Mutating a minibinder against ribosomal protein uL23

The target was large ribosomal subunit protein uL23 from Bacteria candidate phyla, possibly a single domain of it.

Target sequence: MAKTLIHRPVISEKSISQGTVNKYTFVVDKSASKPLIADAIAKLFKVTVEDVRIINQRGKLKRFRRVLAKRSDRKKAVVTLKSGDRIALFEENK

Starting binder sequence: SSKKIAKFLKRADKQLERLMKEEGGIDDPELRSAMEQFRQALKSAVEYGKNDDKDVKKKIISALRELSKVAKKYGNTDIIILVNIILGVLQ

Here is the predicted structure of the unmutated complex.
């Protein structure tokens, strides 16, 4: 089974509606590297990627009465595009 | 809102169509058939104005999952990534 490099976007109204419209955040596979993510996004959406920032988000331990559980760790990538480039899929046009 | 979902689904359809024409994975008849079935369901839902209908949304998500299953079978990582992104927005 092919390992998926990018799992899903991180959508928030603040990150989408603010002036930093050339930055997109994705949940990515633990094995993902900056060059791999940049290439995948550039190829998939036909954009120029200027930067990729990795955020490693540790899962928190949570207690539900008698059971201790740990939420999954998440690796996120903040992808910065060349000025003027947009991912059309996420554009909210009128 | 139903207008935002409909517009998103239209953009998703165009992106999937582009991938089918530009990626080598479109040579696979099973993958092409799954893509076309999803696109037909999507167009029907958008055209009939049932974008906010829970049953319509469930059918679209089911078609996307089937597309992902076929894409995984043939190792088409670009289609898998795009489908995962679309599902992530819909769910």
């Amino acid at each position: 089974m092919a390992k998926t490099l990018i799992h899903r976007p991180v959508i928030s109204e603040k990150s989408i509606s603010q002036g930093t419209v050339n930055k997109y955040t994705f949940v990515v596979d633990k094995s993902a590297s900056k060059p791999l993510i940049a290439d995948a996004i550039a190829k998939l959406f036909k954009v120029t990627v200027e930067d990729v920032r990795i955020i490693n988000q540790r899962g928190k331990l949570k207690r539900f009465r008698r059971v201790l559980a740990k939420r999954s760790d998440r690796k996120k990538a903040v992808v910065t595009l060349k000025s003027g480039d947009r991912i059309a899929l996420f554009e909210e046009n009128k | 809102s139903s207008k935002k979902i409909a517009k998103f689904l239209k953009r998703a359809d165009k992106q999937l169509e582009r991938l089918m024409k530009e990626e080598g994975g479109i040579d696979d008849p099973e993958l092409r058939s799954a893509m076309e079935q999803f696109r037909q369901a999507l167009k029907s839902a958008v055209e009939y104005g049932k974008n906010d209908d829970k049953d319509v949304k469930k059918k679209i998500i089911s078609a996307l999952r089937e597309l992902s299953k076929v894409a995984k079978k043939y190792g088409n990582t670009d289609i898998i990534i795009l489908v995962n992104i679309i599902l992530g927005v819909l769910q």

None of these binders was made or assayed, so every structure and outcome is a computed prediction.

Trial 1 made the mutation I85->F in binder helix 4, which the calculation strongly disfavored. I85 had nestled among target I6, P9, F26, F45 and F90, whereas the mutant could not be placed reliably on the target. The rigid ring was probably too bulky for this hydrophobic pocket.

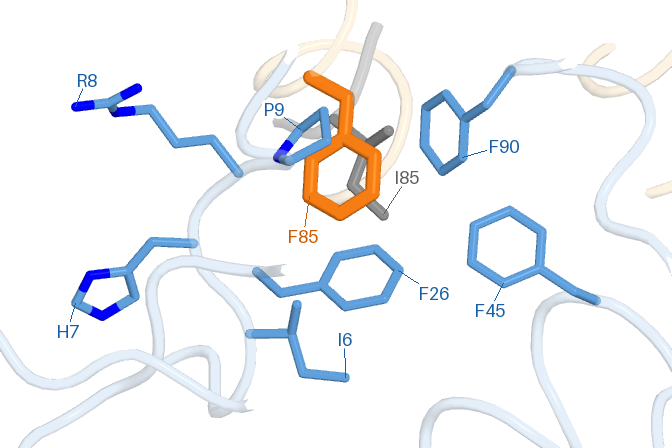
I85->F near target I6, P9, F26, F45 and F90, with the old side chain gray, the new one orange and target residues blue. Here and below, any dashes link polar atoms that lie close in one sampled model; the description keeps to bonds found in a majority of the models.

Trial 2 tried G88->L, also in helix 4, and was predicted to weaken binding greatly. The glycine had just grazed target R8 and P9, and with leucine no dependable binding arrangement emerged. The helix may pass too close to the target here to admit a large side chain.

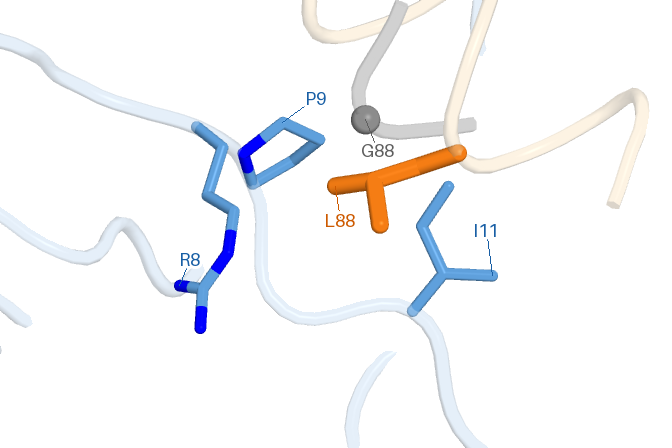
G88->L beside target R8, P9 and I11.

In trial 3, A12->M in helix 1 left the score about level. Methionine, like alanine, only brushed target L89, so the longer side chain found no real packing of its own. The starting design remained the running best.

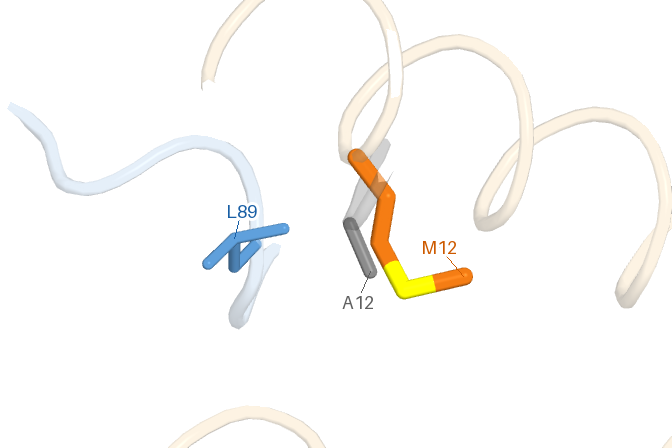
A12->M beside target L89.

Trial 4 reversed a charge in a binder loop with E22->R and was expected neither to help nor to hurt. A salt bridge to target K46 disappeared, and the arginine lay near the similarly charged target K43. That bridge apparently contributed little, as is common for ion pairs exposed to water.

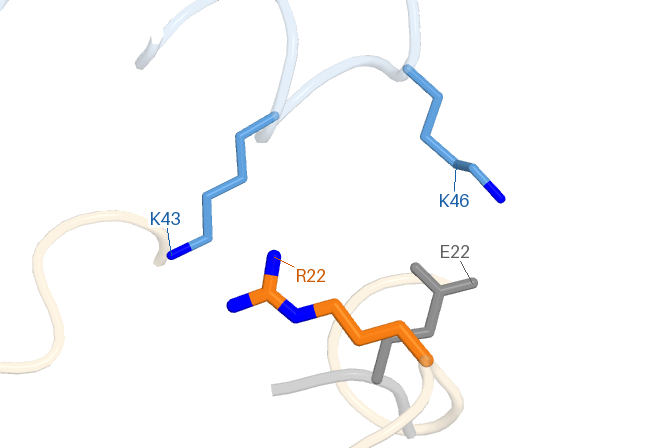
E22->R with target K43 and K46.

Trial 5 introduced I81->T in helix 4, which was predicted to strengthen binding. Both side chains rested against target I6 and L44, so the contacts do not explain the advantage of the smaller, more polar threonine. This design became the running best.

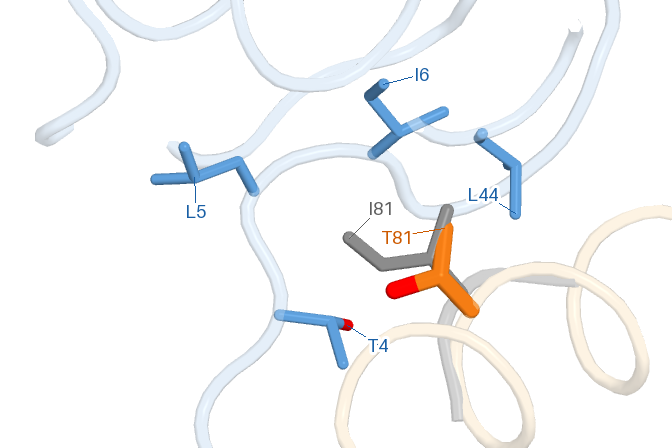
I81->T near target T4, I6 and L44.

Trial 6 combined L19->A in helix 1, E23->A in the loop and L82->Y in helix 4, and was far inferior by the score. The alanines gave up packing against target L44 and a faint contact with target K43, respectively. Y82 kept the leucine's contact with target F45 and both packed against target L44 and hydrogen-bonded to its backbone. Meanwhile, binder R18 lost its bond to that backbone, and binder R11 lost hold of target L89. Lost hydrophobic cover or crowding by tyrosine could be responsible, but the trial did not separate them.

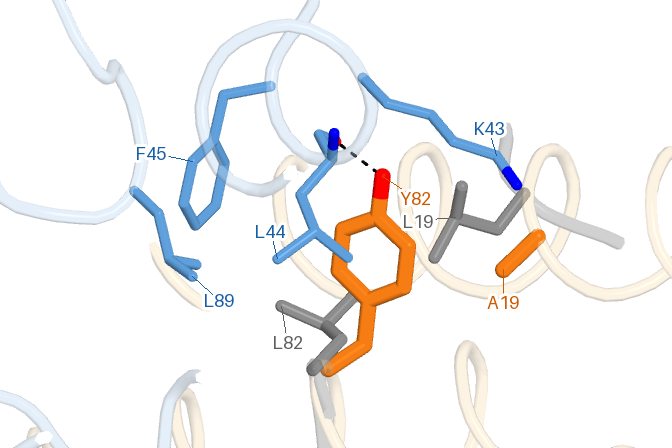
L82->Y and L19->A near target K43, L44, F45 and L89.

Trial 7, K4->R in helix 1, made no appreciable difference to predicted binding. Arginine formed a salt bridge with target E92, which lysine had scarcely reached. The added ion pair seemed to be worth little, and the mutation was not kept.

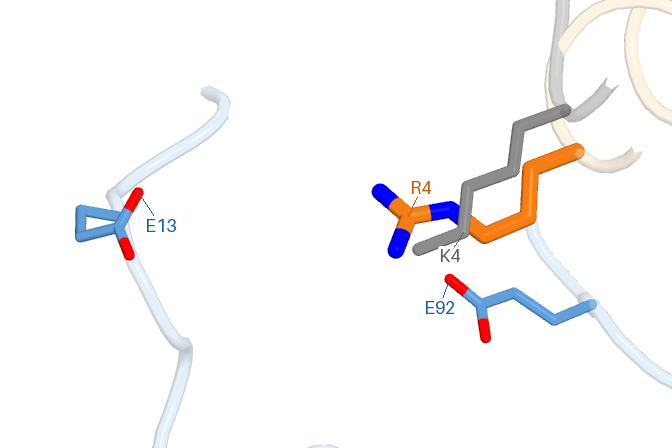
K4->R with target E13 and E92.

Trial 8 made D78->N in helix 4, and the calculation showed no preference. The neutral amide lost the salt bridge to target K43 and only skimmed target L44, suggesting that this bridge was dispensable too.

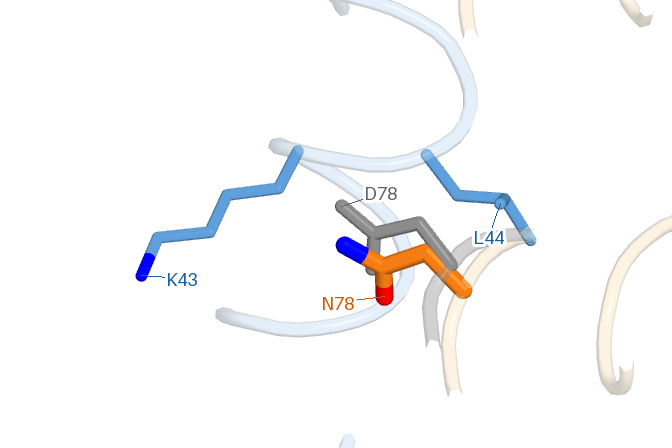
D78->N beside target K43 and L44.

In trial 9, the loop mutation E23->S came out about even with the running best. Glutamate had made marginal contact with target K43 and serine made no lasting contact, so there was presumably little to lose.

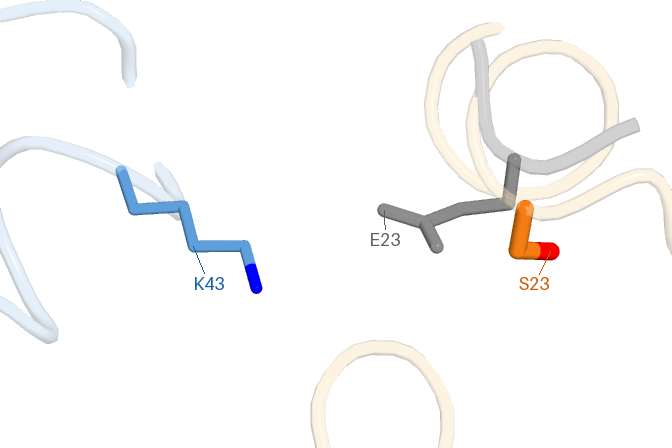
E23->S beside target K43.

Trial 10 shortened a helix 4 side chain with I79->V and was favored by the calculation. Neither residue held a persistent contact with the target. Elsewhere, binder R11, Q15 and E22 gained packing against target E91, F45 and K46, respectively. Binder R18 no longer had its charge near target K46, and binder L82 lost contact with target F45. The effect was probably indirect, perhaps a small shift in how the helices sat together. V79 joined T81 in the running best.

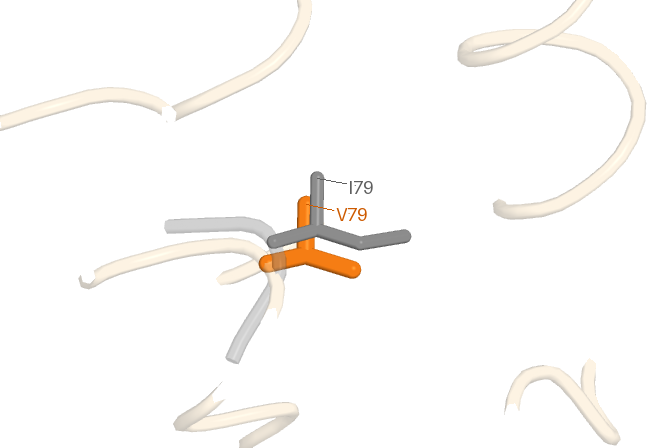
I79->V, with no target residue near enough to be drawn.

Trial 11 brought together F8->Y in helix 1 with I86->S and G88->Y in helix 4, a set expected to hurt severely. Binder F8 had packed against target L89, with binder I86 lightly touching the same residue, and the mutant had no trustworthy placement. A bulky residue at binder position 88 is a plausible cause, given trial 2, though the other mutations may have contributed.

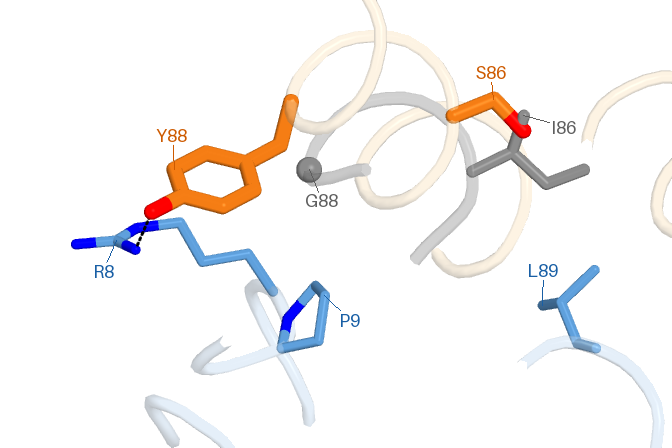
G88->Y and I86->S near target R8, P9 and L89.

Trial 12 tested R11->N in helix 1, and predicted binding was essentially unchanged. Asparagine preserved the hydrogen bonds to the backbone of target A88, L89 and E91 and the packing against L89, losing the packing against E91. A short amide could apparently do the work without arginine's length or charge. The running best retained R11.

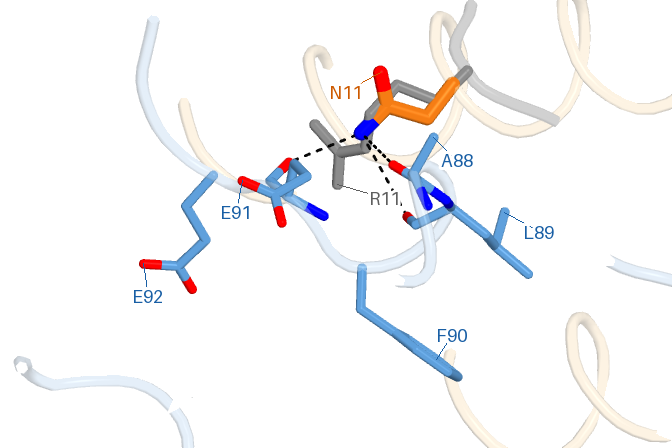
R11->N with target A88, L89, F90 and E91.

Trial 13 combined F8->P and Q15->N in helix 1 with D78->N, and was neither superior nor inferior by the score. P8 lay against target A88 as well as L89. N15 lost glutamine's hydrogen bond to the target L44 backbone and its packing against target F45, while N78 lost the bridge to target K43. Binder R11 also lost its bonds to target A88 and L89. New contacts may have compensated, including a bond from binder R18 to the target K43 backbone and packing of binder L82 against target F45.

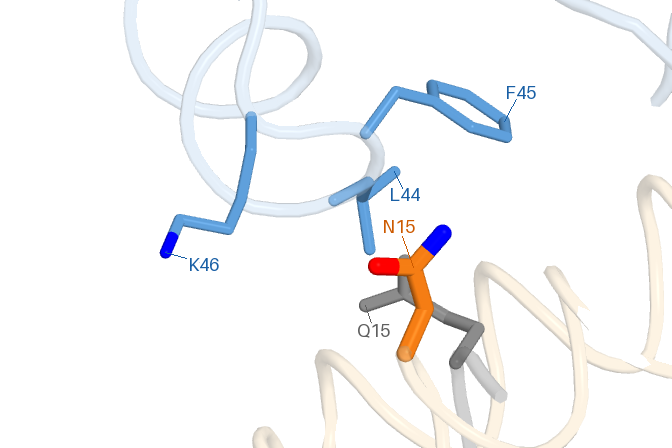
Q15->N near target L44, F45 and K46, with the old binder laid onto the new pose.

With R11->F, trial 14 was predicted to weaken binding sharply. The ring packed against target F45, I87, A88 and L89, but could not make arginine's hydrogen bonds to the target backbone. Binder Q15 and N84 also lost their bonds to the backbone of target L44 and I6. Since asparagine had been tolerated, this position seems to need hydrogen bonding more than extra hydrophobic contact.

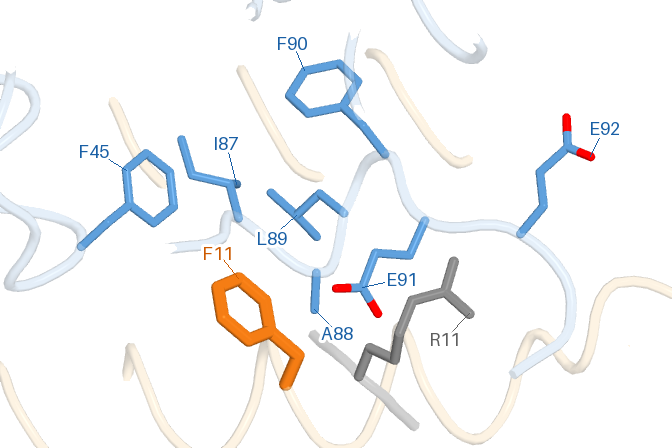
R11->F among target F45, I87, A88, L89 and E91.

Trial 15 lengthened an acidic side chain with D78->E, to no clear effect in the calculation. Glutamate still lay against target K43 but no longer formed the salt bridge, so keeping the charge did not preserve the ion pair.

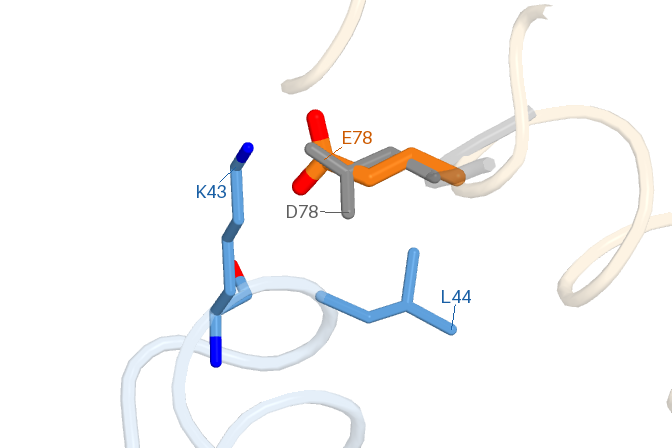
D78->E beside target K43 and L44.

In trial 16, I85->G was heavily disfavored by the calculation. Of the target pocket that isoleucine had filled, glycine only brushed P9 and F90, and binder R11 lost its contacts with target L89. Emptying the pocket was probably costly, and glycine may also have loosened the helix. Together with trial 1, this pointed to a side chain of intermediate size.

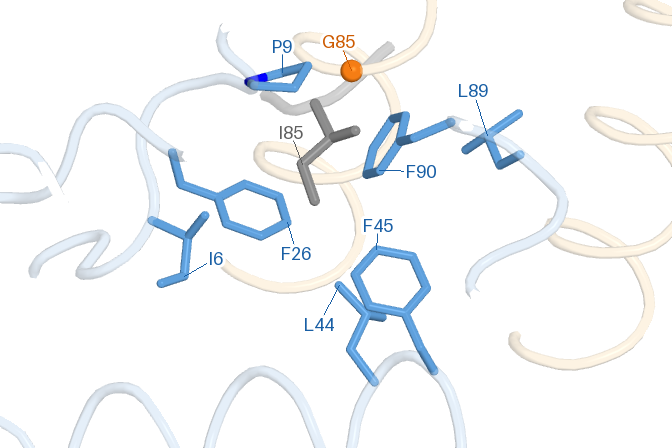
I85->G among target I6, P9, F26, F45 and F90.

Trial 17 made D78->R and roughly tied with the running best by the score. Arginine traded the packing and salt bridge with target K43 for packing against target L44. Acidic, neutral and basic residues had now fared alike, so charge here appeared unimportant.

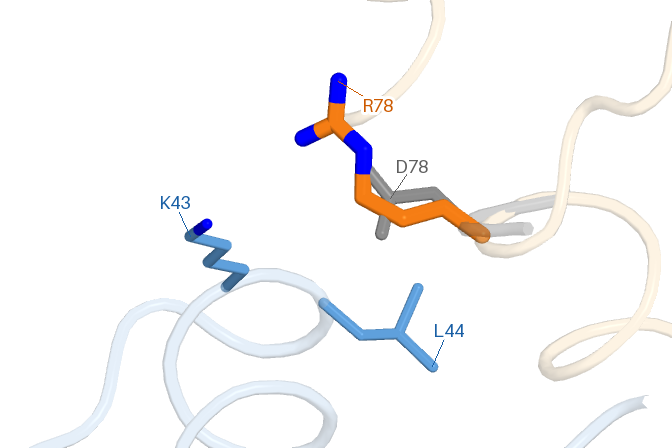
D78->R beside target K43 and L44.

Trial 18 placed F8->Y, Q15->L and L19->N in helix 1, and the combination was expected to hurt. Y8 still packed against target L89. L15 gave up the hydrogen bond to the target L44 backbone and lay against target F45 and L89, while N19 replaced packing against target L44 with a bond to its backbone. Binder R11 and N84 lost bonds to target L89 and I6, respectively. As in trial 6, removing the nonpolar L19 may have mattered, but neither trial isolated it.

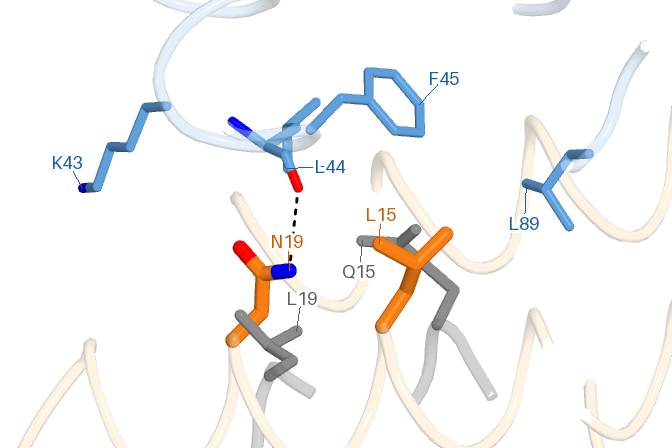
Q15->L and L19->N near target K43, L44, F45 and L89.

Trial 19 joined R11->N and Q15->I in helix 1 with I85->L in helix 4, and was superior by the score. N11 kept the backbone bonds to target A88, L89 and E91. I15 lost the bond to target L44 but packed against target L89 as well as F45. L85 remained against target P9, F26 and F45, exchanging I6 and F90 for R8 and L89, while binder F8 picked up target F90. Because R11->N alone had been neutral, better hydrophobic packing at binder positions 15 and 85 is a reasonable inference, although no single mutation can be credited. All three were kept.

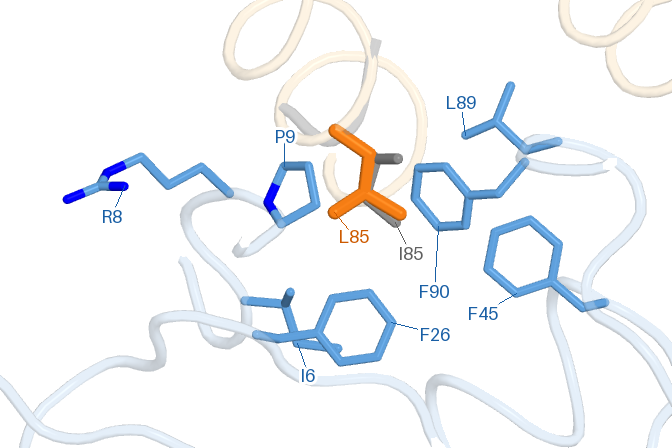
I85->L among target R8, P9, F26, F45 and L89.

The best design overall came from trial 19 and carried R11->N, Q15->I, I79->V, I81->T and I85->L. It was far superior to the start by the score, and its interface was predicted with confidence.

Final binder sequence: SSKKIAKFLKNADKILERLMKEEGGIDDPELRSAMEQFRQALKSAVEYGKNDDKDVKKKIISALRELSKVAKKYGNTDVITLVNLILGVLQ

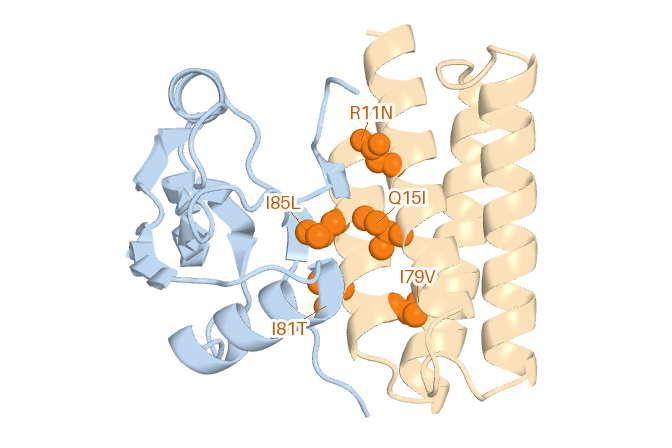
The whole final complex, with the target pale blue, the binder pale orange and side chains that differ from the start as orange spheres.

The predictions favor a binder that covers target P9, F26, L44, F45, L89 and F90 with nonpolar side chains from helices 1 and 4. On the binder, that means a medium aliphatic residue, leucine or isoleucine, at position 85, supported in the best design by F8, I15, L19 and L82, whose individual contributions were not isolated. They favor a hydrogen-bonding residue at binder position 11, asparagine or arginine, to meet the backbone of target A88, L89 and E91. They also prefer threonine at binder position 81 and valine at 79 over isoleucine, for less evident reasons.

The calculation argues against phenylalanine or glycine at binder position 85, a bulky replacement for binder G88, and a nonpolar ring at binder position 11, and it suggests caution in replacing binder L19. It was largely indifferent to the polar and charged substitutions tried singly at binder positions 4, 22, 23 and 78, so well-fitted packing and backbone hydrogen bonds are expected to matter more than salt bridges.